# Shaping an antibody Fv against a bacterial cytoplasmic protein

The target, a bacterial cytoplasmic protein or one domain of it: MINHFEEAHRFSRFNRKSLESDSTCGCFYCIEIYHPEKIDDWADEDENTAICPYCGIDSVIGESSGYPITKEFLKSMHEVWF

The starting Fv: VH: EVKLEESGGGLVQPGRSMKLSCVASGFDFSEKYMNWVRQSPEKGLEWIAQINNYLNDYETYYSDSVKGRFTISRDDSKSSVYLQMKNLRSEDMGIYYCTWLRLLSDNWGQGTSVTVSS VL: DVVMTQTPLSLPVSLGDQASISCRSSQSLLRGSFSNYFHWYLQKPGQSPKLLIHRVSYRASGVPDRFSGSGSGTDFTLKISRVEAEDLGVYFCSQLAPHGYTFGGGTKLELK

Computed backbone of the complex, before any changes:
């Protein structure tokens, strides 16, 4: 059962506000982990969804999601979604 | 202003080799993952290859259609990415774009044309 | 390997018409019941492709609300409620794969 990895994905949308208060985020496409200040571009009409500064995919989640921002967790998310 | 300029295309005979180049400016090139995408009338847009950044040891990935024949590389000191194409076939004909995939971003160059003809 | 099949290949319209473009994926997104990394792009004549709609239904910045996307699983649709001259060009669907994108073959929206 992979409910955690599926559920965590919803924190990759409209996450600008929560990421601004986080100190750690990660991308589940390219598995990079970094401080949200690295994020220099935002998707969708209201520019509220983070774009990974390395791979360019809107697949970023932050620690405020309540999920562990680790290489292991991000790799598991990658396997589910990609 | 982000700019990507591809070059090195032209006419080539089947079975021969060609090397494409792309020079980038207006962004932090060394940290970005870079890609080649080609466009042909018959197949449309087709992703070809990706190269990671220095933090991931420049790992490379290829579509099955070109694996073993094409090699992607980069030179961060020149803000450049390359595509070495060997054993070219007629199905490799098309316009080749380099791109940083920011949501399949709108940061595509104008492309460089590759024509494979006997 | 995921294959994206677009229909129709050419869609002749008059200005003001409603247009509908379909894209079918050879594989379903196995875990993505809520979200798909499925996008629509428009390539206007003489230009490179530009993102139009991301994640099935979210318009990119600056895209008018006459564009809408829908779908899930293997079947996705782009609709234009009233075609304007600036909407002409080739529309591509795409789906993100582990190390790149898979694209549809394109649908040319053109005047009758």
């Amino acid at each position: 059962m992979i409910n955690h990895f599926e559920e965590a994905h919803r924190f990759s949308r409209f996450n600008r506000k929560s990421l601004e208060s986080d100190s750690t985020c990660g991308c589940f496409y390219c598995i990079e982990i970094y401080h949200p200040e690295k994020i220099d571009d935002w998707a969708d009409e209201d520019e509220n969804t983070a774009i990974c500064p390395y791979c360019g995919i809107d697949s970023v989640i932050g620690e405020s999601s309540g999920y562990p921002i680790t290489k292991e967790f991000l790799k598991s998310m990658h396997e589910v979604w990609f | 202003e982000v700019k990507l300029e591809e070059s090195g295309g032209g006419l080539v005979q089947p079975g021969r080799s060609m090397k494409l180049s792309c020079v980038a400016s207006g962004f932090d090139f060394s940290e970005k993952y870079m890609n080649w995408v080609r466009q042909s009338p018959e197949k449309g847009l087709e992703w070809i290859a990706q190269i990671n950044n220095y933090l991931n040891d420049y790992e490379t990935y290829y579509s099955d259609s070109v694996k073993g024949r094409f090699t992607i590389s980069r030179d961060d000191s020149k803000s450049s990415v390359y595509l070495q194409m060997k054993n070219l076939r007629s199905e490799d004909m098309g316009i080749y774009y380099c791109t940083w995939l920011r949501l399949l971003s709108d940061n595509w160059g104008q492309g460089t044309s590759v024509t494979v003809s006997s | 390997d995921v294959v994206m099949t677009q229909t129709p290949l050419s869609l002749p319209v008059s200005l003001g018409d409603q247009a509908s473009i379909s894209c079918r994926s050879s594989q379903s997104l196995l875990r993505g019941s809520f979200s798909n990394y499925f996008h629509w792009y428009l390539q206007k004549p003489g230009q490179s492709p530009k993102l139009l709609i991301h994640r099935v239904s979210y318009r990119a910045s600056g895209v008018p609300d006459r564009f809408s996307g829908s779908g899930s699983g293997t079947d996705f649709t782009l609709k234009i409620s009233r075609v304007e001259a600036e909407d002409l060009g080739v529309y591509f669907c795409s789906q993100l794969a582990p190390h790149g994108y898979t694209f549809g073959g394109g649908t040319k929206l053109e005047l009758k």

Numbering runs sequentially along each chain. Binder residues carry the prefix VH or VL, and all others belong to the target.

The site consists mostly of loops. VH meets the target stretch from P53 to D58, along with C30, E32 and D41. VL covers a hydrophobic patch formed by target Y29, I57 and F82, and also reaches H9, R13 and D58.

Every structure and binding effect here is computed, not measured. Each mutant is built on and compared with the template, the best design so far, which is initially the starting Fv.

## The VL loops and the surface around target Y54

VH L101G + VL Y58W lowers predicted affinity. In the template, VH L101 only grazes target C55, G56 and I57, while VL Y58 rests against target F14. The mutant cannot be placed reliably, so its contacts are unknown. Glycine may loosen CDR-H3, or tryptophan may fit poorly beside F14.

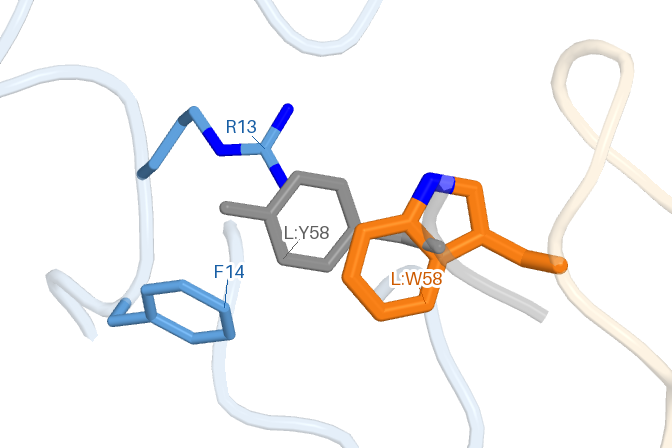
VL Y58W is shown near target R13 and F14, with the old side chain gray, the new one orange and the target residues blue. Each close-up shows one of several predicted models, with close polar atoms joined by dashes; the description keeps to bonds found in a majority of the models.

With VL R31K + VL S35P, predicted affinity is about the same. The lysine keeps the positive charge and lies against target W81, which the arginine only brushes. Proline, like serine, hardly reaches W81. The added packing brings no clear benefit, and the template stays.

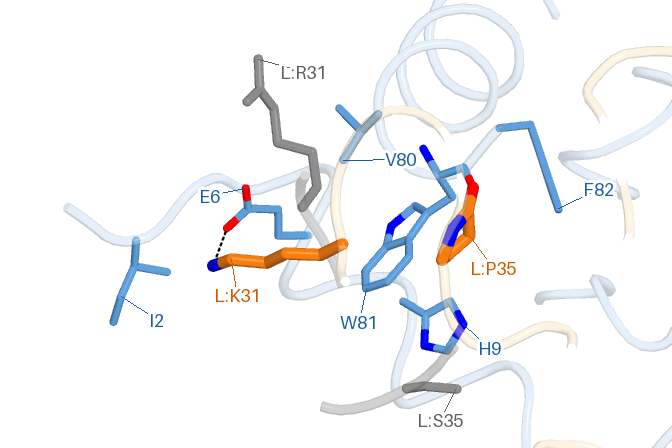
VL R31K and VL S35P appear with target I2, E6, H9, V80, W81 and F82.

The calculation disfavors VH Y33G + VL Y101K. The ring of VH Y33 covers target C30, Y54 and C55, and VL Y101 sits at the edge of target I57. No dependable pose emerges for the mutant. Losing the VH ring plausibly removes important packing, though a new charge near hydrophobic I57 could also be costly.

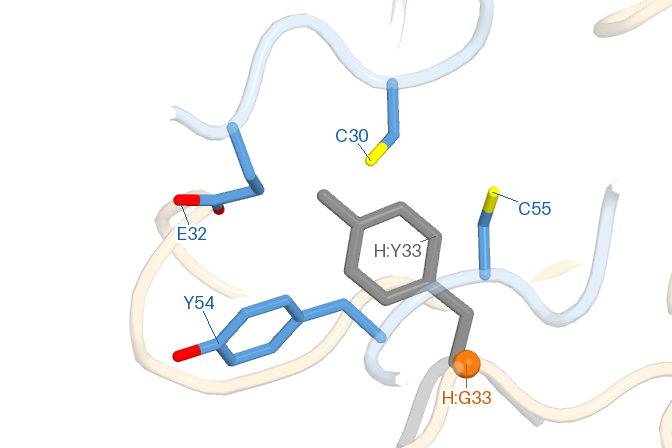
VH Y33G, laid onto the template's pose, is shown with target C30, E32, Y54 and C55.

Predicted affinity is lower for VL S35Y + VL A97L. In the template, VL S35 skims target W81, and the backbone of VL A97 hydrogen-bonds to target Y29. Both replacements add bulk, so crowding is possible, but without a trustworthy model of the complex neither can be blamed.

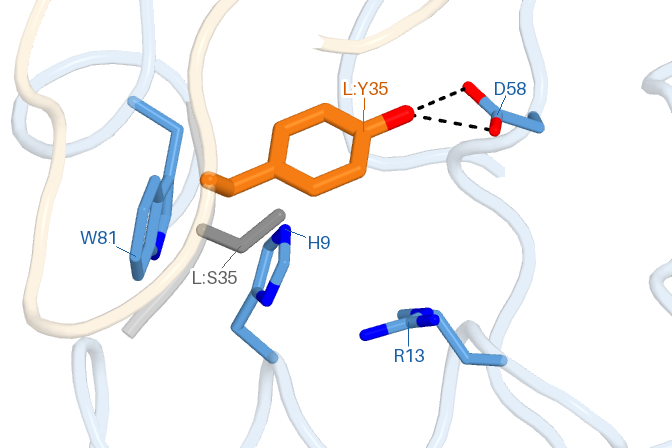
VL S35Y is drawn among target H9, R13, D58 and W81.

VL S35F + VL Y37L is disfavored by the calculation. VL Y37 hydrogen-bonds to target H9 and nestles among H9, F28, I57, D58 and F82. Leucine has neither its hydroxyl nor its broad ring, which may explain the result. However, the mutant's placement is uncertain, and an aromatic residue at VL 35 is again a suspect.

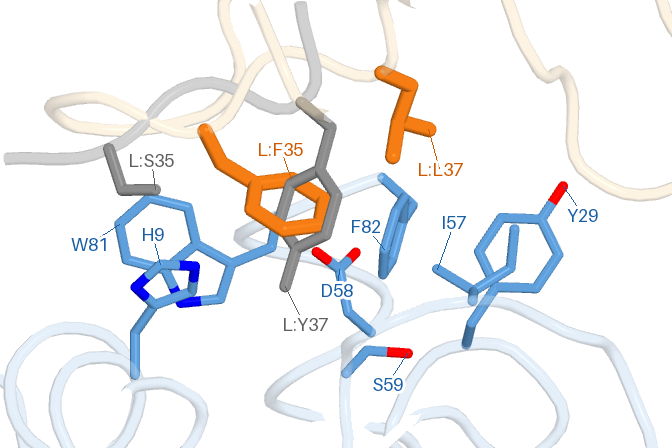
VL Y37L and VL S35F are shown with target H9, Y29, I57, D58, S59, W81 and F82.

## The VH loops around target C30 and E32

For VH N56Q + VH L104T, predicted affinity is much higher. Glutamine, longer by a methylene group, keeps the hydrogen bond to target E32, packs against that residue and also bonds to the backbone of C30. VH T104 lightly touches target D41, A43 and I51, whereas the leucine has no persistent contact. Elsewhere, VH L55 settles against target E32 and Y54, and VH R102 against G56.

The extra reach and the smaller CDR-H3 side chain may together seat VH more closely. Both replacements enter the template.

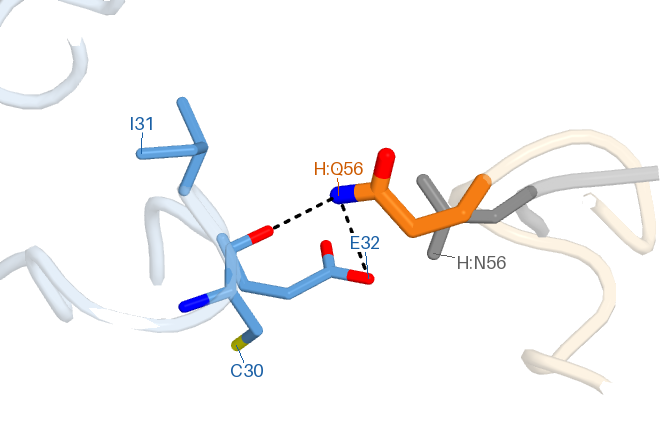
VH N56Q sits beside target C30, I31 and E32.

VH L55I + VL Y37P has lower predicted affinity than this new template. Isoleucine preserves the packing on target E32 and Y54. Proline gives up the tyrosine's contacts with target I57, D58 and F82, including a hydrogen bond that in this template goes to D58. That loss is the likelier cause, and new salt bridges from VH R102 to target D40 and D41 do not rescue the mutant.

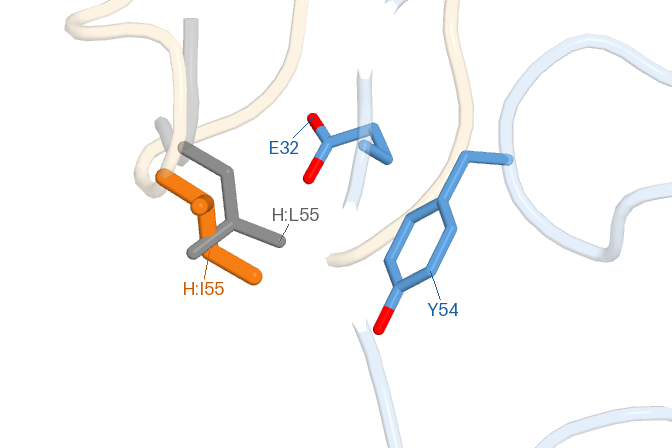
VH L55I is shown with target E32 and Y54.

The pair VH E31W + VL S33G is disfavored by the calculation. Tryptophan retains contact with target Y54 and adds K38, while glycine loses most of the serine's contact with target W81. VH L103 also leaves target I51, although VH R102 gains a salt bridge to D41. Lost packing, a more flexible CDR-L1 or removal of the VH glutamate could each contribute.

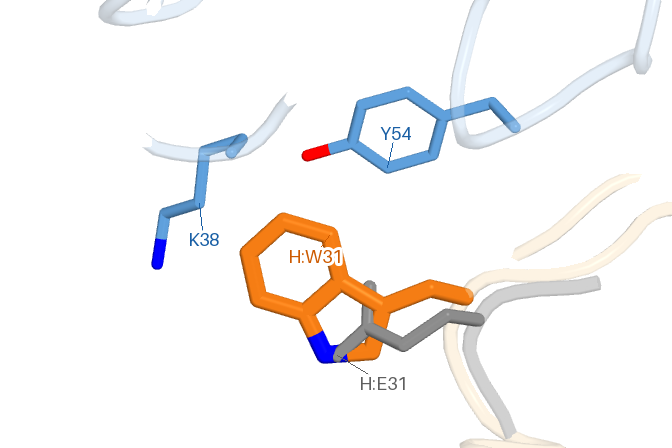
VH E31W appears next to target K38 and Y54.

The calculation favors VH Y33W + VL S35D. Tryptophan gives up the tyrosine's hydrogen bond to target E32, but its larger ring spans Y29 as well as C30, Y54 and C55. This suggests that aromatic coverage matters more here than the hydroxyl. Neither residue at VL 35 makes a lasting contact in these models, though VL R55 is no longer close to the like-charged target R13. The pair is carried forward.

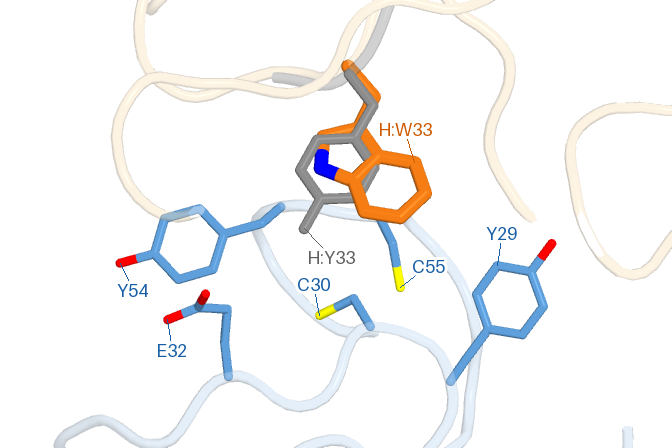
VH Y33W is drawn with target Y29, C30, E32, Y54 and C55.

VH Q56R + VL A97L leaves predicted affinity essentially unchanged. Arginine still lies against target E32 and bonds to the C30 backbone, but it brings positive charge near target K71. VH L55 loses contact with E32, and VL R55 again approaches target R13. The backbone bond from VL 97 to target Y29 persists. Gains and losses may cancel, and neither replacement is kept here.

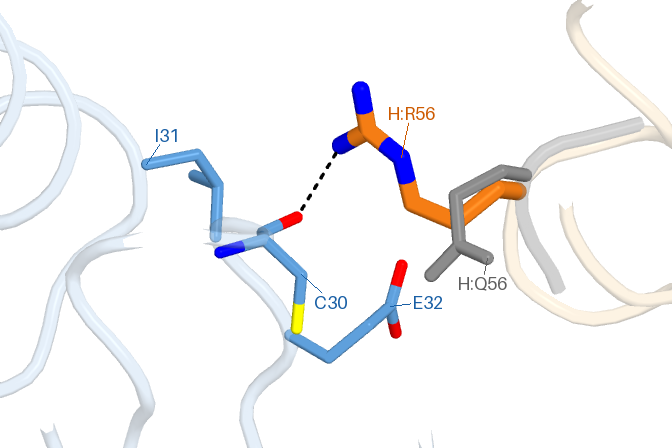
VH Q56R is shown beside target C30, I31 and E32.

## The CDR3 loops and their neighbors

Predicted affinity is higher with VH L103V + VL A97L. Valine preserves the backbone-to-backbone hydrogen bond with target G56 and the contact with D58, while trading I51 for I57. VL L97 loses the backbone bond to target Y29 and only grazes it. The shorter, branched valine may suit this loop better, but neither replacement is tested alone. Both join the template.

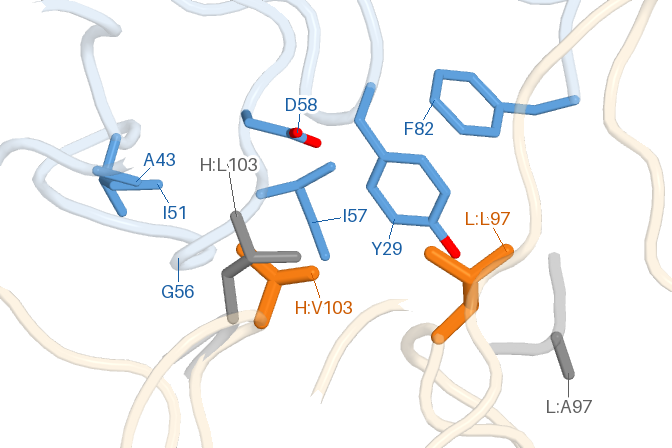
VH L103V and VL A97L appear with target Y29, A43, I51, G56, I57, D58 and F82.

The calculation is indifferent to VH L55E + VH D106S. Glutamate maintains packing on target Y54 but puts a negative charge beside target E32. In possible compensation, VH E31 gains a salt bridge to target K38, and VH D28 is no longer close to the acidic target D40. VH 106 has no stable contact before or after. The template stands.

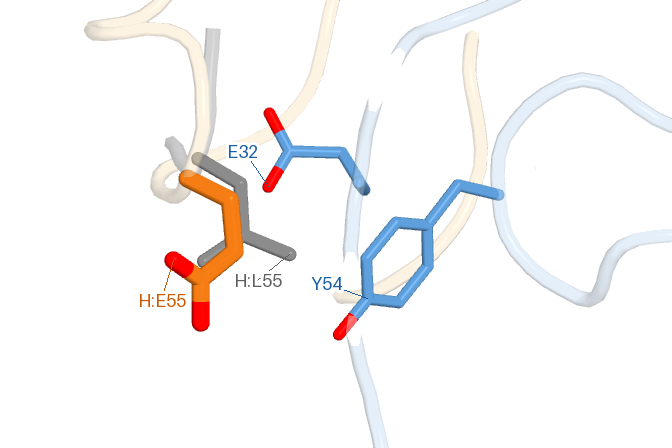
VH L55E is drawn next to target E32 and Y54.

VH L55E + VH S105K makes little difference to predicted affinity. Lysine forms a salt bridge with target D41, which serine scarcely reaches, and bonds to the W42 backbone. VH E31 and VH R102 also gain salt bridges, to target K38 and D41 respectively. Against this, VH E55 again sits near target E32, and VH V103 loses I57. Charged groups must shed water to pair, which may limit the return on these bridges. The template is retained.

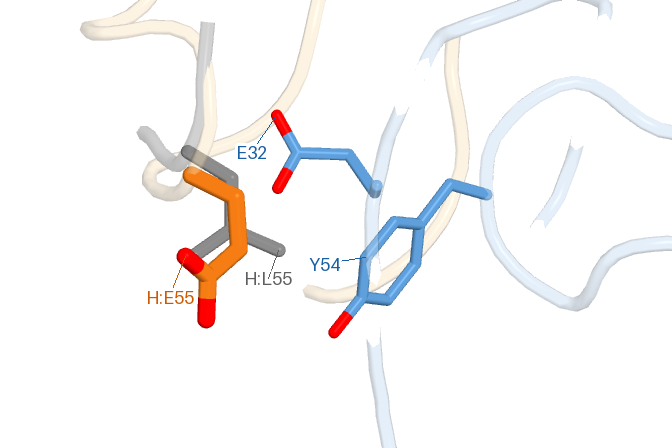
VH L55E in this mutant is shown with target E32 and Y54.

Predicted affinity holds roughly level with VL D35S + VL P98V. In the current template, VL D35 hydrogen-bonds to target H9 and forms a salt bridge with R13, and serine does neither. Valine keeps the bond from VL 98 to target Y29, which uses the binder's backbone. Either the aspartate's contacts are worth little or valine offsets their loss. Neither replacement is adopted.

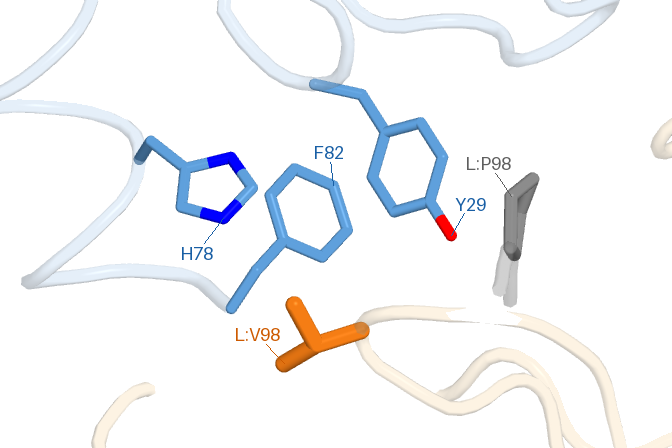
VL P98V is shown with target Y29, H78 and F82, with the template laid onto the mutant's pose.

## Charged positions in CDR-H1 and CDR-L2

VH E31I + VL H99I is strongly disfavored by the calculation. VH I31 rests on target Y54 as the glutamate does, VL I99 loses only a glancing contact with target Y29, and VH D28 moves away from the like-charged target D40. These contacts do not explain so large a drop.

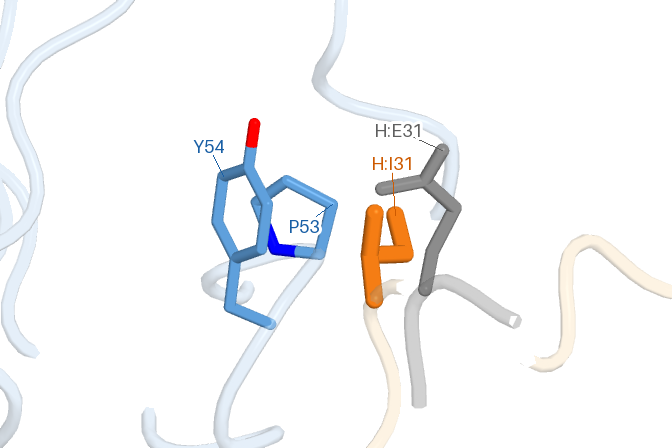
VH E31I appears beside target P53 and Y54.

With VH S105Y + VL R55Q, predicted affinity is much lower. VL R55 forms salt bridges with target D44 and D58, whereas neutral glutamine offers only a hydrogen bond to D58. The tyrosine adds packing on target D41. Lost charge pairing is the likeliest explanation, although a bulky ring on this acidic surface may also be costly.

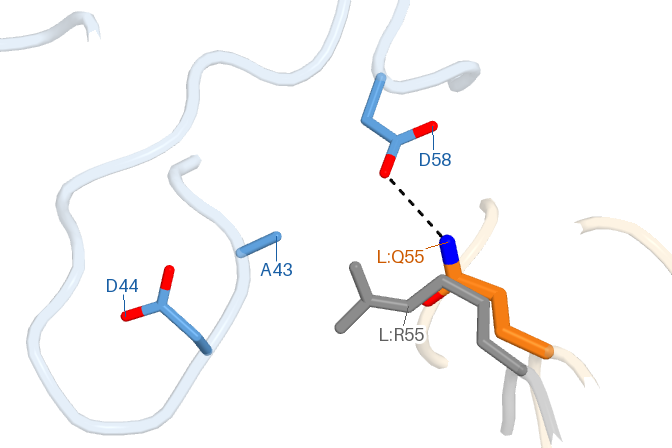
VL R55Q is drawn with target A43, D44 and D58.

## The whole interface

The best design carries VH Y33W + VH N56Q + VH L103V + VH L104T + VL S35D + VL A97L. Its predicted affinity is much higher than that of the starting Fv, and its interface is modelled with confidence.

Its sequence: VH: EVKLEESGGGLVQPGRSMKLSCVASGFDFSEKWMNWVRQSPEKGLEWIAQINNYLQDYETYYSDSVKGRFTISRDDSKSSVYLQMKNLRSEDMGIYYCTWLRVTSDNWGQGTSVTVSS VL: DVVMTQTPLSLPVSLGDQASISCRSSQSLLRGSFDNYFHWYLQKPGQSPKLLIHRVSYRASGVPDRFSGSGSGTDFTLKISRVEAEDLGVYFCSQLLPHGYTFGGGTKLELK

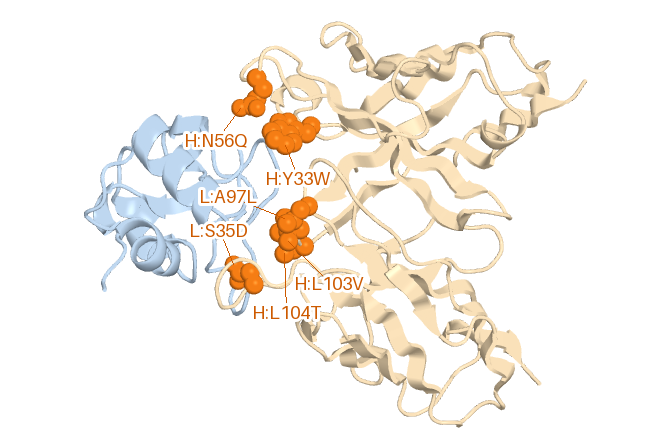
The whole complex is shown with the target pale blue, the binder pale orange and the side chains that differ from the start as orange spheres.

Because the replacements come in pairs, preferences at single positions are inferences. The predictions favor a broad aromatic ring at VH 33, over target Y29, C30, Y54 and C55, and tyrosine at VL 37, against I57, D58 and F82. They also favor glutamine at VH 56, long enough to bond to both target C30 and E32, and arginine at VL 55 to pair with D44 and D58. In CDR-H3 they prefer compact side chains at VH 103 and VH 104, with the backbone bond to target G56 intact.

The same predictions argue against stripping the rings from VH 33 or VL 37, or neutralizing VL 55. Mutants with a hydrophobic residue at VH 31, an aromatic one at VL 35 or a new glycine in a binding loop are also disfavored. Extra salt bridges to target K38, D40 or D41 come with no net predicted gain in these mutants, so a new contact has to be weighed against what is lost elsewhere.